# Minibinder interface with a Thiothrix PIN family toxin

The target was a putative PIN family toxin component of a toxin-antitoxin system from Thiothrix, possibly a single domain of the full protein. Its site was mostly helical, with hydrophobic side chains bordered by charged residues and short loops.

Target sequence: MKVERAVVDTNVLLSASISPQGTAALLVRFLVSNGTTLLFSTETFDEFETRLWRPKFDVYVSIERRKEILGDFAQLAVWVEITGKASYSRDPDDDKFVEVALVGQADVLVSGDSDLTDLVMVGGIPILSPRQCWERIQH

Starting 78-residue minibinder: MLLSEERLEEMVDRLLRIRQNSTAESRRSFGEEFRALSEEEQIQIARAFLARYPSYSFLLMFFMPPPVYEEVVRAFRR

Backbone model:
């Protein structure tokens, strides 16, 4: 599978940022270093930022480190404008990721959330876990 | 084996440009060349980059194998 444009959900980005040895980090590193376009909307980036600033991470990630992470992803981001009003999944909070993928013409939506992965595909765009995506890229 | 001063500066400058104005092509081109380098050369670039731009250490995560990345960042923050 060739991935030129991808949407990566918030939990995958958080995992990649905090656990450099994990599958999420492996996938994100591969995508970024091979020139994959990471698609965001203001809404999806704001969710990532808000969650990264939660106090539970204070023990593991310094204030300065979180600024570095957000700055780097903001520079990588290609911004997609969405309505925020379309409904696709059982969880309305997940709909913004699907809308970004559709409007941004993503090749894949990467998520470990069953509310998203249970859709299997939307508009011809597969929804894959980090491990599923990694395995499919390798073959 | 270590990179020449010219090549080292070129690679450090390319990393800086990626941080300031990332493009798909710049990341692909740098990533391909960086992966072809030896571990010693990768560390040489990372150390030179961090010495000049200490606040950009997370950027290296996208290009370096995790054990090498963690060793360089750990040693730098010591």
């Amino acid at each position: 599978m060739k991935v030129e444009r991808a949407v990566v959900d918030t939990n995958v980005l958080l995992s990649a940022s905090i656990s450099p040895q994990g599958t999420a980090a492996l996938l994100v590193r591969f995508l970024v270093s091979n020139g994959t376009t990471l698609l965001f909307s203001t809404e999806t980036f704001d969710e990532f930022e808000t969650r990264l600033w939660r106090p539970k991470f204070d023990v593991y990630v310094s204030i300065e480190r979180r600024k570095e992470i957000l700055g780097d992803f903001a520079q990588l981001a290609v911004w997609v404008e969405i309505t925020g009003k379309a409904s696709y999944s059982r969880d309305p909070d997940d709909d913004k990721f699907v809308e970004v993928a559709l409007v941004g013409q993503a090749d894949v939506l990467v998520s470990g959330d069953s509310d998203l992965t249970d859709l299997v595909m939307v508009g011809g765009i597969p929804i894959l876990s980090p491990r599923q995506c990694w395995e499919r890229i390798q073959h | 084996m270590l990179l020449s001063e010219e090549r080292l500066e070129e690679m450090v400058d390319r990393l800086l440009r990626i941080r300031q104005n990332s493009t798909a092509e710049s990341r692909r081109s740098f990533g391909e060349e960086f992966r072809a380098l030896s571990e010693e050369e990768q560390i040489q670039i990372a150390r030179a980059f961090l010495a000049r731009y200490p606040s950009y250490s997370f950027l290296l995560m996208f290009f370096m194998p995790p054990p090498v990345y963690e060793e360089v960042v750990r040693a730098f923050r010591r």

All structures were predicted, and the binding outcomes were computed from their interfaces rather than measured. Each variant was compared with the baseline, the best design up to that point.

In the starting model, binder helix 4 lay against target Val28, Val32, Ile69, Phe73 and Leu76. Helix 1 reached target Asp72, helix 2 met the stretch from Val32 to Thr36, and helix 5 extended to Pro20 and Gln21.

## R35S

R35S made the design less likely to bind, by the model. Arg35, in binder helix 2, had hydrogen-bonded to target Ser33 and Asn34. Serine made no steady contact, probably because it was too short to span the gap.

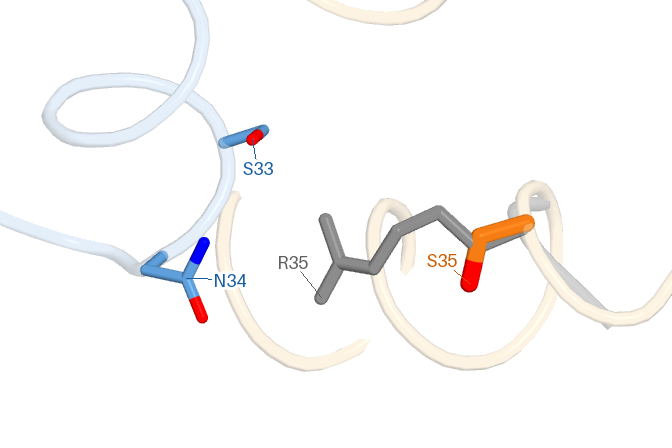
R35S beside target Ser33 and Asn34, with the old side chain in gray, the new one in orange and target residues in blue. These views use one predicted model apiece and draw its polar contacts as dashes; the text counts only contacts that most of the models share.

## F58D

With F58D, the modelled interface deteriorated sharply. Phe58, in binder helix 4, had nestled among target Ser17, Arg65, Ile69, Asp72 and Phe73, its backbone bonding to Glu68. The variant could not be placed reliably on the target. Aspartate presumably left the hydrophobic space unfilled while bringing negative charge close to Glu68 and Asp72.

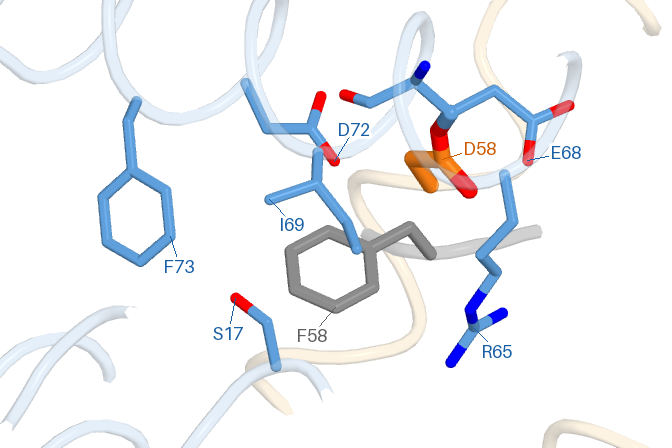
F58D with target Ser17, Arg65, Glu68, Ile69, Asp72 and Phe73.

## Q20Y

Q20Y lowered the predicted likelihood of binding. Gln20, in binder helix 1, had only grazed target Gln75, whereas Tyr20 bonded to it through the backbone. Elsewhere, binder Ser57 lost its hydrogen bond to target Glu68, and binder Phe62 lost contact with target Val28. The bulky ring may have shifted the binder's seating.

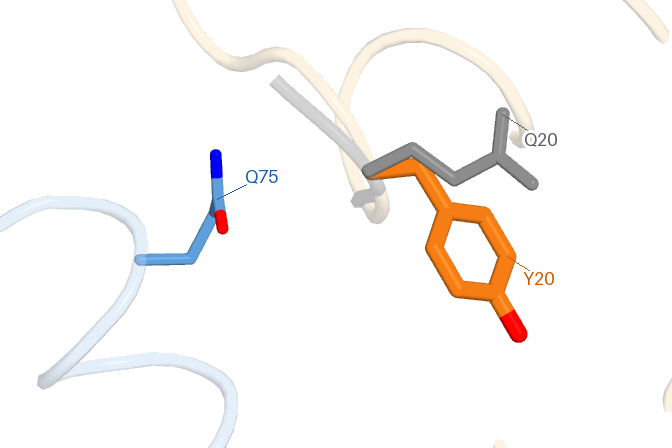
Q20Y beside target Gln75.

## P54E

The modelled interface deteriorated with P54E. Both proline and glutamate at this binder loop position merely brushed target Glu68. However, the backbone of binder Phe58 lost its bond to Glu68, and those of Met61 and Met64 lost theirs to target Arg29. Proline's rigidity may have helped position neighbouring helix 4.

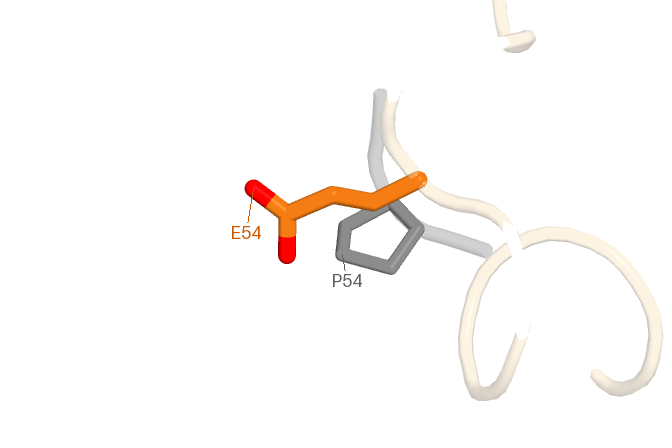
The P54E replacement, with no target residue near enough to be drawn.

## Y56Q

Y56Q left the design less likely to bind, by the model. Tyr56, in the binder loop before helix 4, had lightly touched target Glu68, and glutamine was similarly marginal against Glu68 and Asp72. A like-charge approach between binder Arg77 and target Arg65 disappeared, which should if anything have helped, so the contacts did not explain the result.

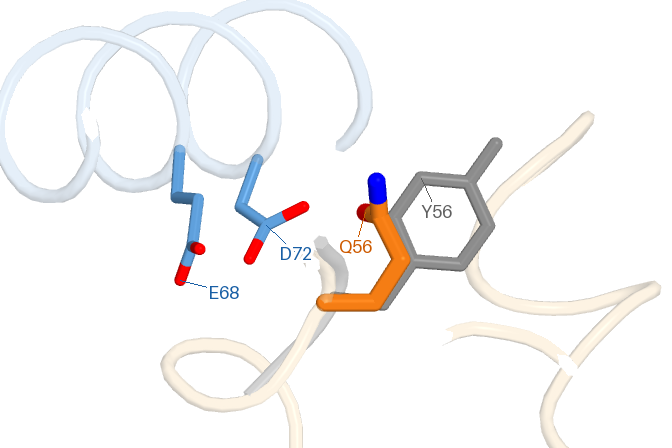
Y56Q with target Glu68 and Asp72.

## R19D

R19D caused a large deterioration in the modelled interface. Arg19, in binder helix 1, had formed a salt bridge with target Asp72, and the variant had no dependable docked arrangement. Losing the bridge was the likely cause, perhaps compounded by repulsion between the aspartates.

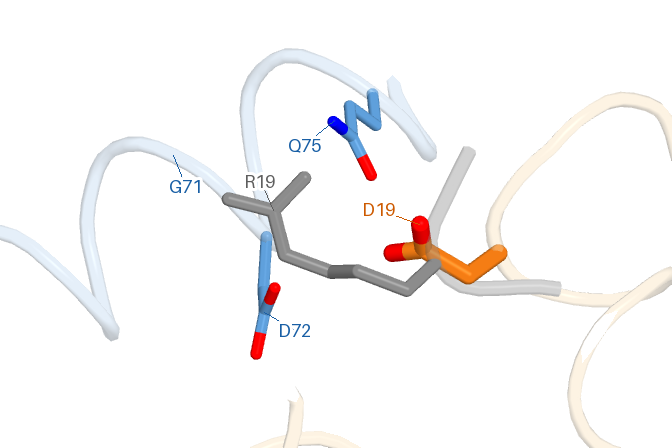
R19D with target Gly71, Asp72 and Gln75.

## S22P

S22P improved the modelled interface. Ser22, in the loop between binder helices 1 and 2, had rested against target Leu76, while proline covered both Gln75 and Leu76. Binder Gln20 gained a backbone hydrogen bond to Gln75, and binder Arg27 came against target Gly35. The nonpolar ring probably suited the leucine surface and steadied the loop. This variant became the baseline.

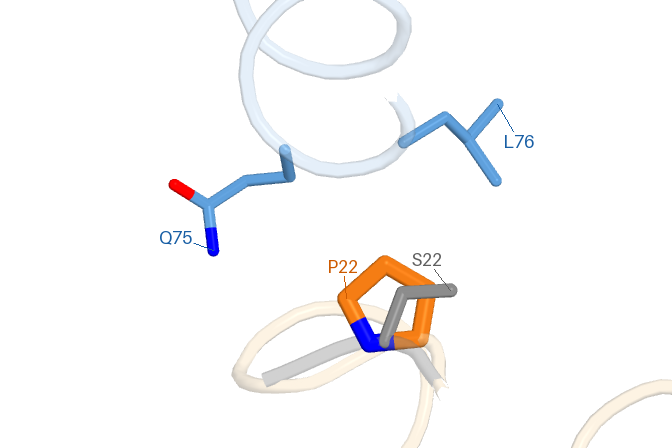
S22P against target Gln75 and Leu76.

## M64L

M64L left the predicted likelihood of binding essentially unchanged, and it was not kept. Methionine and leucine, in the loop after binder helix 4, made the same hydrogen bond to target Arg29. That bond used the binder's backbone, which plausibly explained why another hydrophobic side chain served equally well.

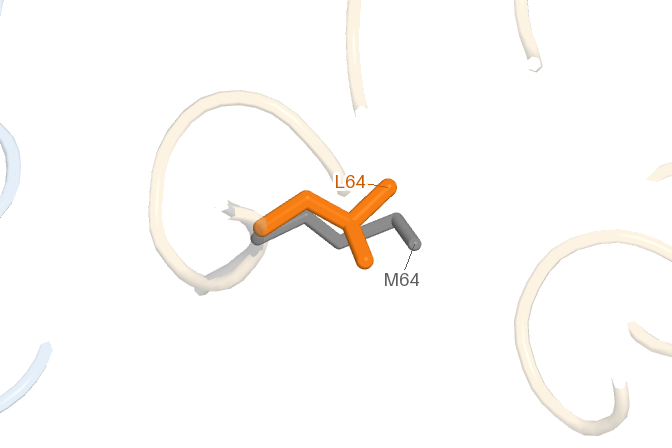
The M64L replacement, with no target residue within drawing range.

## S57R

By the model, S57R made binding less likely. Ser57, in binder helix 4, had hydrogen-bonded to target Arg65 and Glu68. Arginine formed a salt bridge with Glu68 but only leaned against Arg65, and binder Tyr69 also lost its bond to Arg65. A small, neutral hydroxyl seemed to suit this mixed-charge patch better than a long, positive side chain.

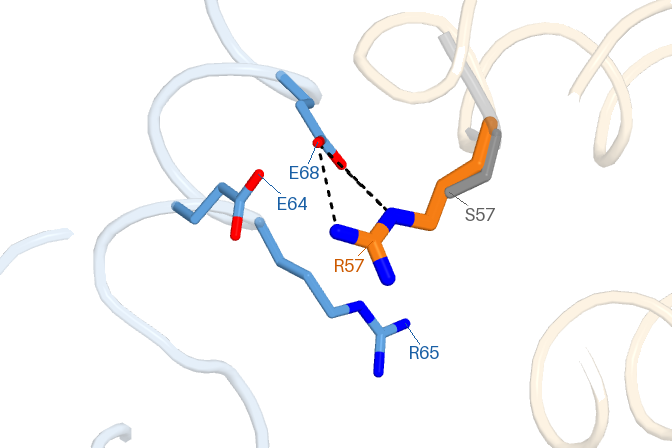
S57R with target Glu64, Arg65 and Glu68.

## R27L

Under R27L, the modelled interface deteriorated. Arg27, in binder helix 2, had hydrogen-bonded to the backbone of target Val32 and Thr36 while lying against Gly35 and Leu76. Leucine preserved the packing but had no side-chain donor, suggesting that the hydrogen bonding mattered.

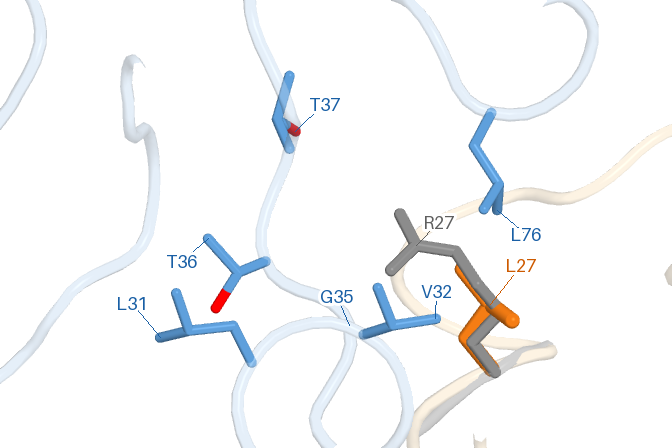
R27L with target Leu31, Val32, Gly35, Thr36, Thr37 and Leu76.

## R28A

R28A made no appreciable difference to the modelled interface and was not carried forward. Arg28, in binder helix 2, had touched target Asn34, and alanine did too. The arginine's length and charge apparently added little here.

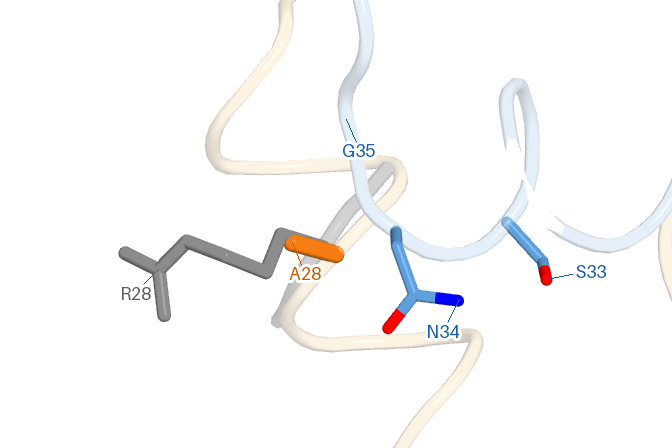
R28A with target Ser33, Asn34 and Gly35.

## F62M

The F62M variant was much less likely to bind, by the model. Phe62, in binder helix 4, had sat among target Val28, Val32, Phe73 and Leu76. Methionine kept the valines and touched Arg29, but lost Phe73 and Leu76. The salt bridge from binder Arg19 to target Asp72 also disappeared. A flexible hydrophobic chain seemed unable to fill this patch as the broad, rigid ring had.

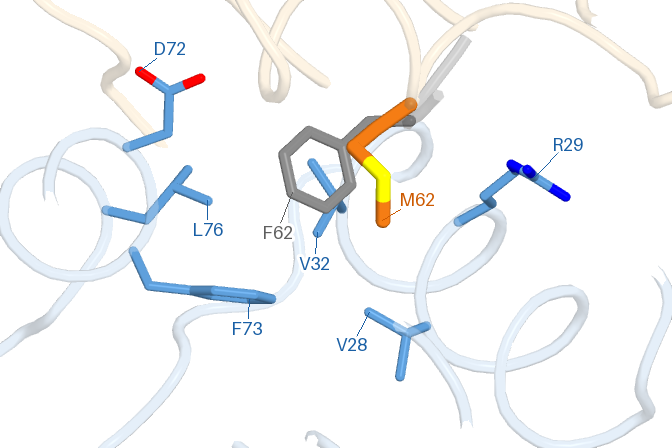
F62M with target Val28, Arg29, Val32, Asp72, Phe73 and Leu76.

## R19M

R19M greatly reduced the predicted likelihood of binding. Methionine gave up the salt bridge to target Asp72 and only skimmed Gln75. Binder Gln20 lost its bond to Gln75, and binder Phe62 slipped off target Leu76. Since methionine is long but neutral, the result suggested that length could not substitute for positive charge.

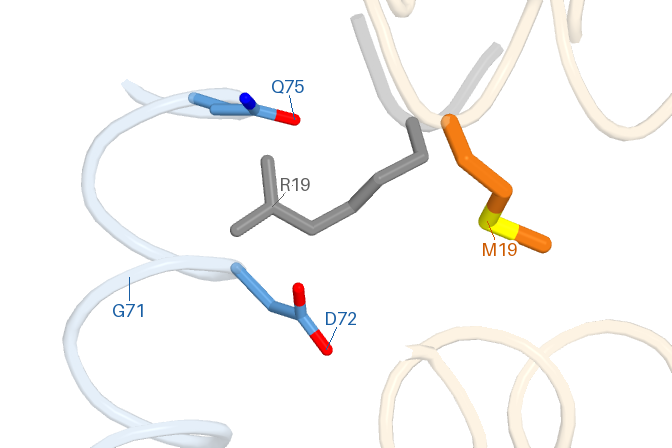
R19M with target Gly71, Asp72 and Gln75.

## R19Q

With R19Q, the modelled interface deteriorated severely. Glutamine made only faint contact with target Gln75 in place of the bridge to Asp72, and binder Ser57 lost its bonds to target Arg65 and Glu68. Acidic, hydrophobic and neutral polar replacements had now all fared far worse than arginine, pointing to the salt bridge as an anchor for the wider interface.

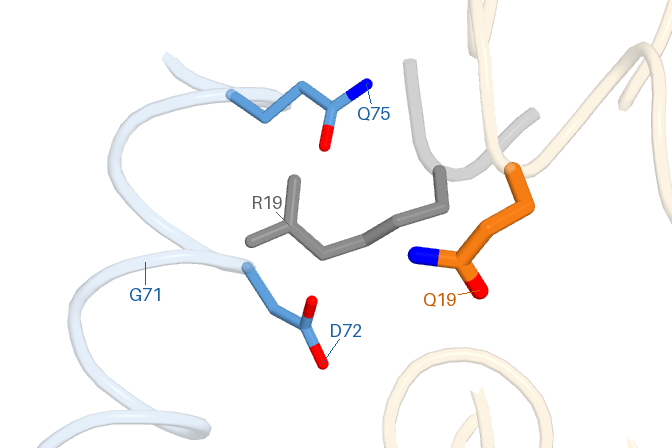
R19Q with target Gly71, Asp72 and Gln75.

## R27H

R27H made the design far less likely to bind, by the model. Histidine touched target Val32, but lost arginine's bonds to the Val32 and Thr36 backbone and its packing against Gly35 and Leu76. Although histidine can donate hydrogen bonds, it was probably too short and rigid to do so here. Losing the packing too may explain why it fared worse than leucine.

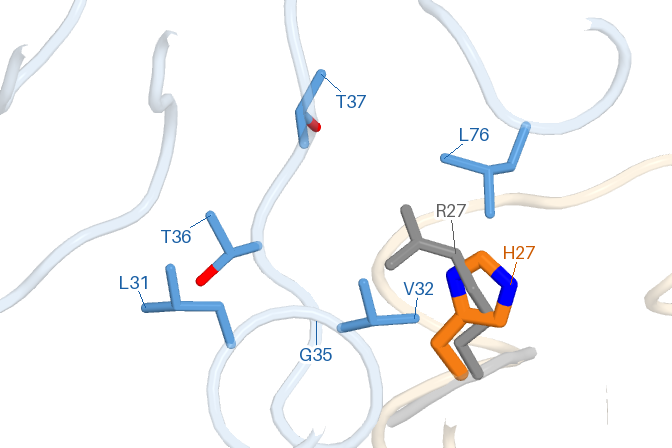
R27H with target Leu31, Val32, Gly35, Thr36, Thr37 and Leu76.

## E70D

The modelled interface held steady with E70D, and the baseline stayed as it was. Glu70, in binder helix 5, had lain against target Pro20 and Gln21 and hydrogen-bonded to Gln21. The shorter aspartate kept the bond without the packing. A new backbone bond from binder Pro66 to Gln21 may have offset that loss.

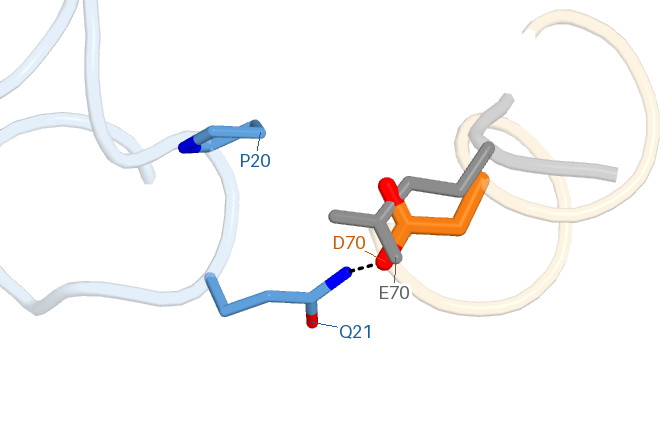
E70D beside target Pro20 and Gln21.

## P66G

P66G made the design more likely to bind, by the model. Pro66, in binder helix 5, had pressed against target Gln21 and Arg29. Glycine made only glancing contact with these and Pro20, while binder Pro67 newly settled against Gln21. Removing the ring may have let the helix seat more comfortably, though the contacts alone did not establish why. The replacement joined S22P in the baseline.

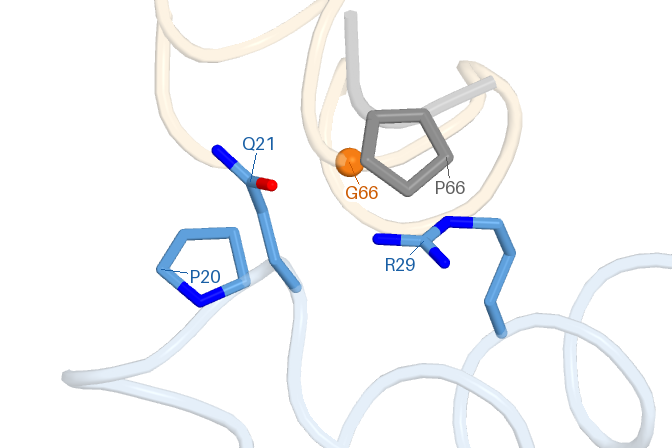
P66G with target Pro20, Gln21 and Arg29.

## R27K

R27K was about as likely to bind as the baseline, by the model, and was not adopted. Lysine kept the bond to the target Thr36 backbone and the contact with Gly35, but not those with Val32 and Leu76. Target Gln75 also changed partners, from binder Gln20 and Pro22 to Arg19. Taken with leucine and histidine, this suggested that the position needed a long, positively charged donor able to reach the target backbone.

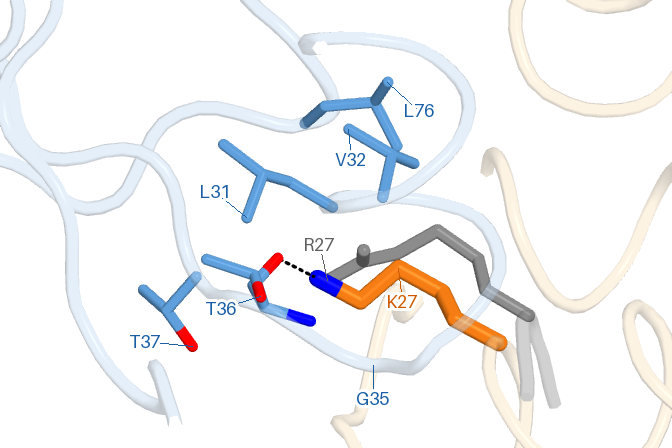
R27K with target Leu31, Val32, Gly35, Thr36, Thr37 and Leu76.

## Q20I

With Q20I, the modelled interface neither improved nor deteriorated noticeably, so glutamine stayed. Both residues bonded to target Gln75 through the binder's backbone. The side-chain amide therefore seemed dispensable, although the earlier tyrosine variant suggested a limit on bulk.

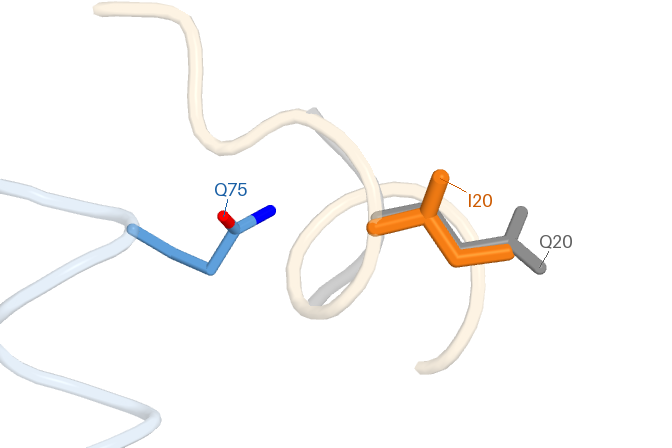
Q20I beside target Gln75.

## The resulting design

The best design was S22P+P66G. Its interface was confidently predicted, and by the model it was far more likely to bind than the starting design.

Final sequence: MLLSEERLEEMVDRLLRIRQNPTAESRRSFGEEFRALSEEEQIQIARAFLARYPSYSFLLMFFMPGPVYEEVVRAFRR

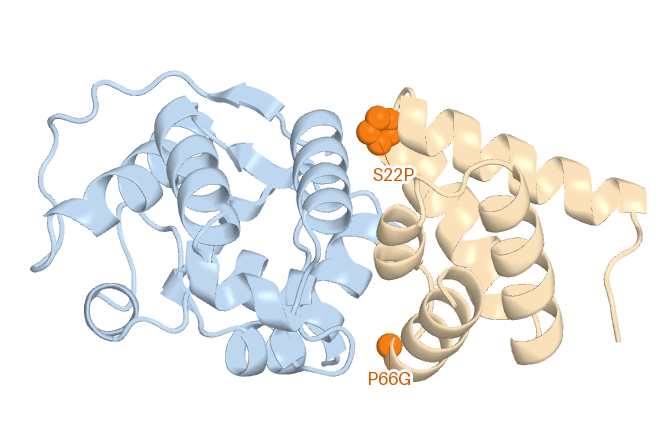
The whole final complex, with the target in pale blue, the binder in pale orange and side chains differing from the start as orange spheres.

## What the predictions favored

The predictions favored a hydrophobic centre with well-placed polar contacts around it. Binder positions 58 and 62 did best with phenylalanine, against target Ile69 and Phe73 and against Val28, Val32, Phe73 and Leu76, respectively. Binder position 19 called for arginine opposite target Asp72, and position 27 for arginine or lysine reaching the Thr36 backbone. Binder Arg35 suited target Ser33 and Asn34, and the small hydroxyl of Ser57 suited target Arg65 and Glu68.

At the edges, the model preferred proline at binder position 22, against target Gln75 and Leu76, and glycine at 66, near Gln21. It tolerated Ile20, Ala28, Leu64 and Asp70 in the binder.

The changes it disfavored most were removing the positive charge at 19, replacing Phe58 with an acid or Phe62 with methionine, and putting histidine at 27. Leucine at 27, serine at 35, arginine at 57 and tyrosine at 20 also carried a predicted cost, as did P54E and Y56Q, even though those loop positions scarcely met the target.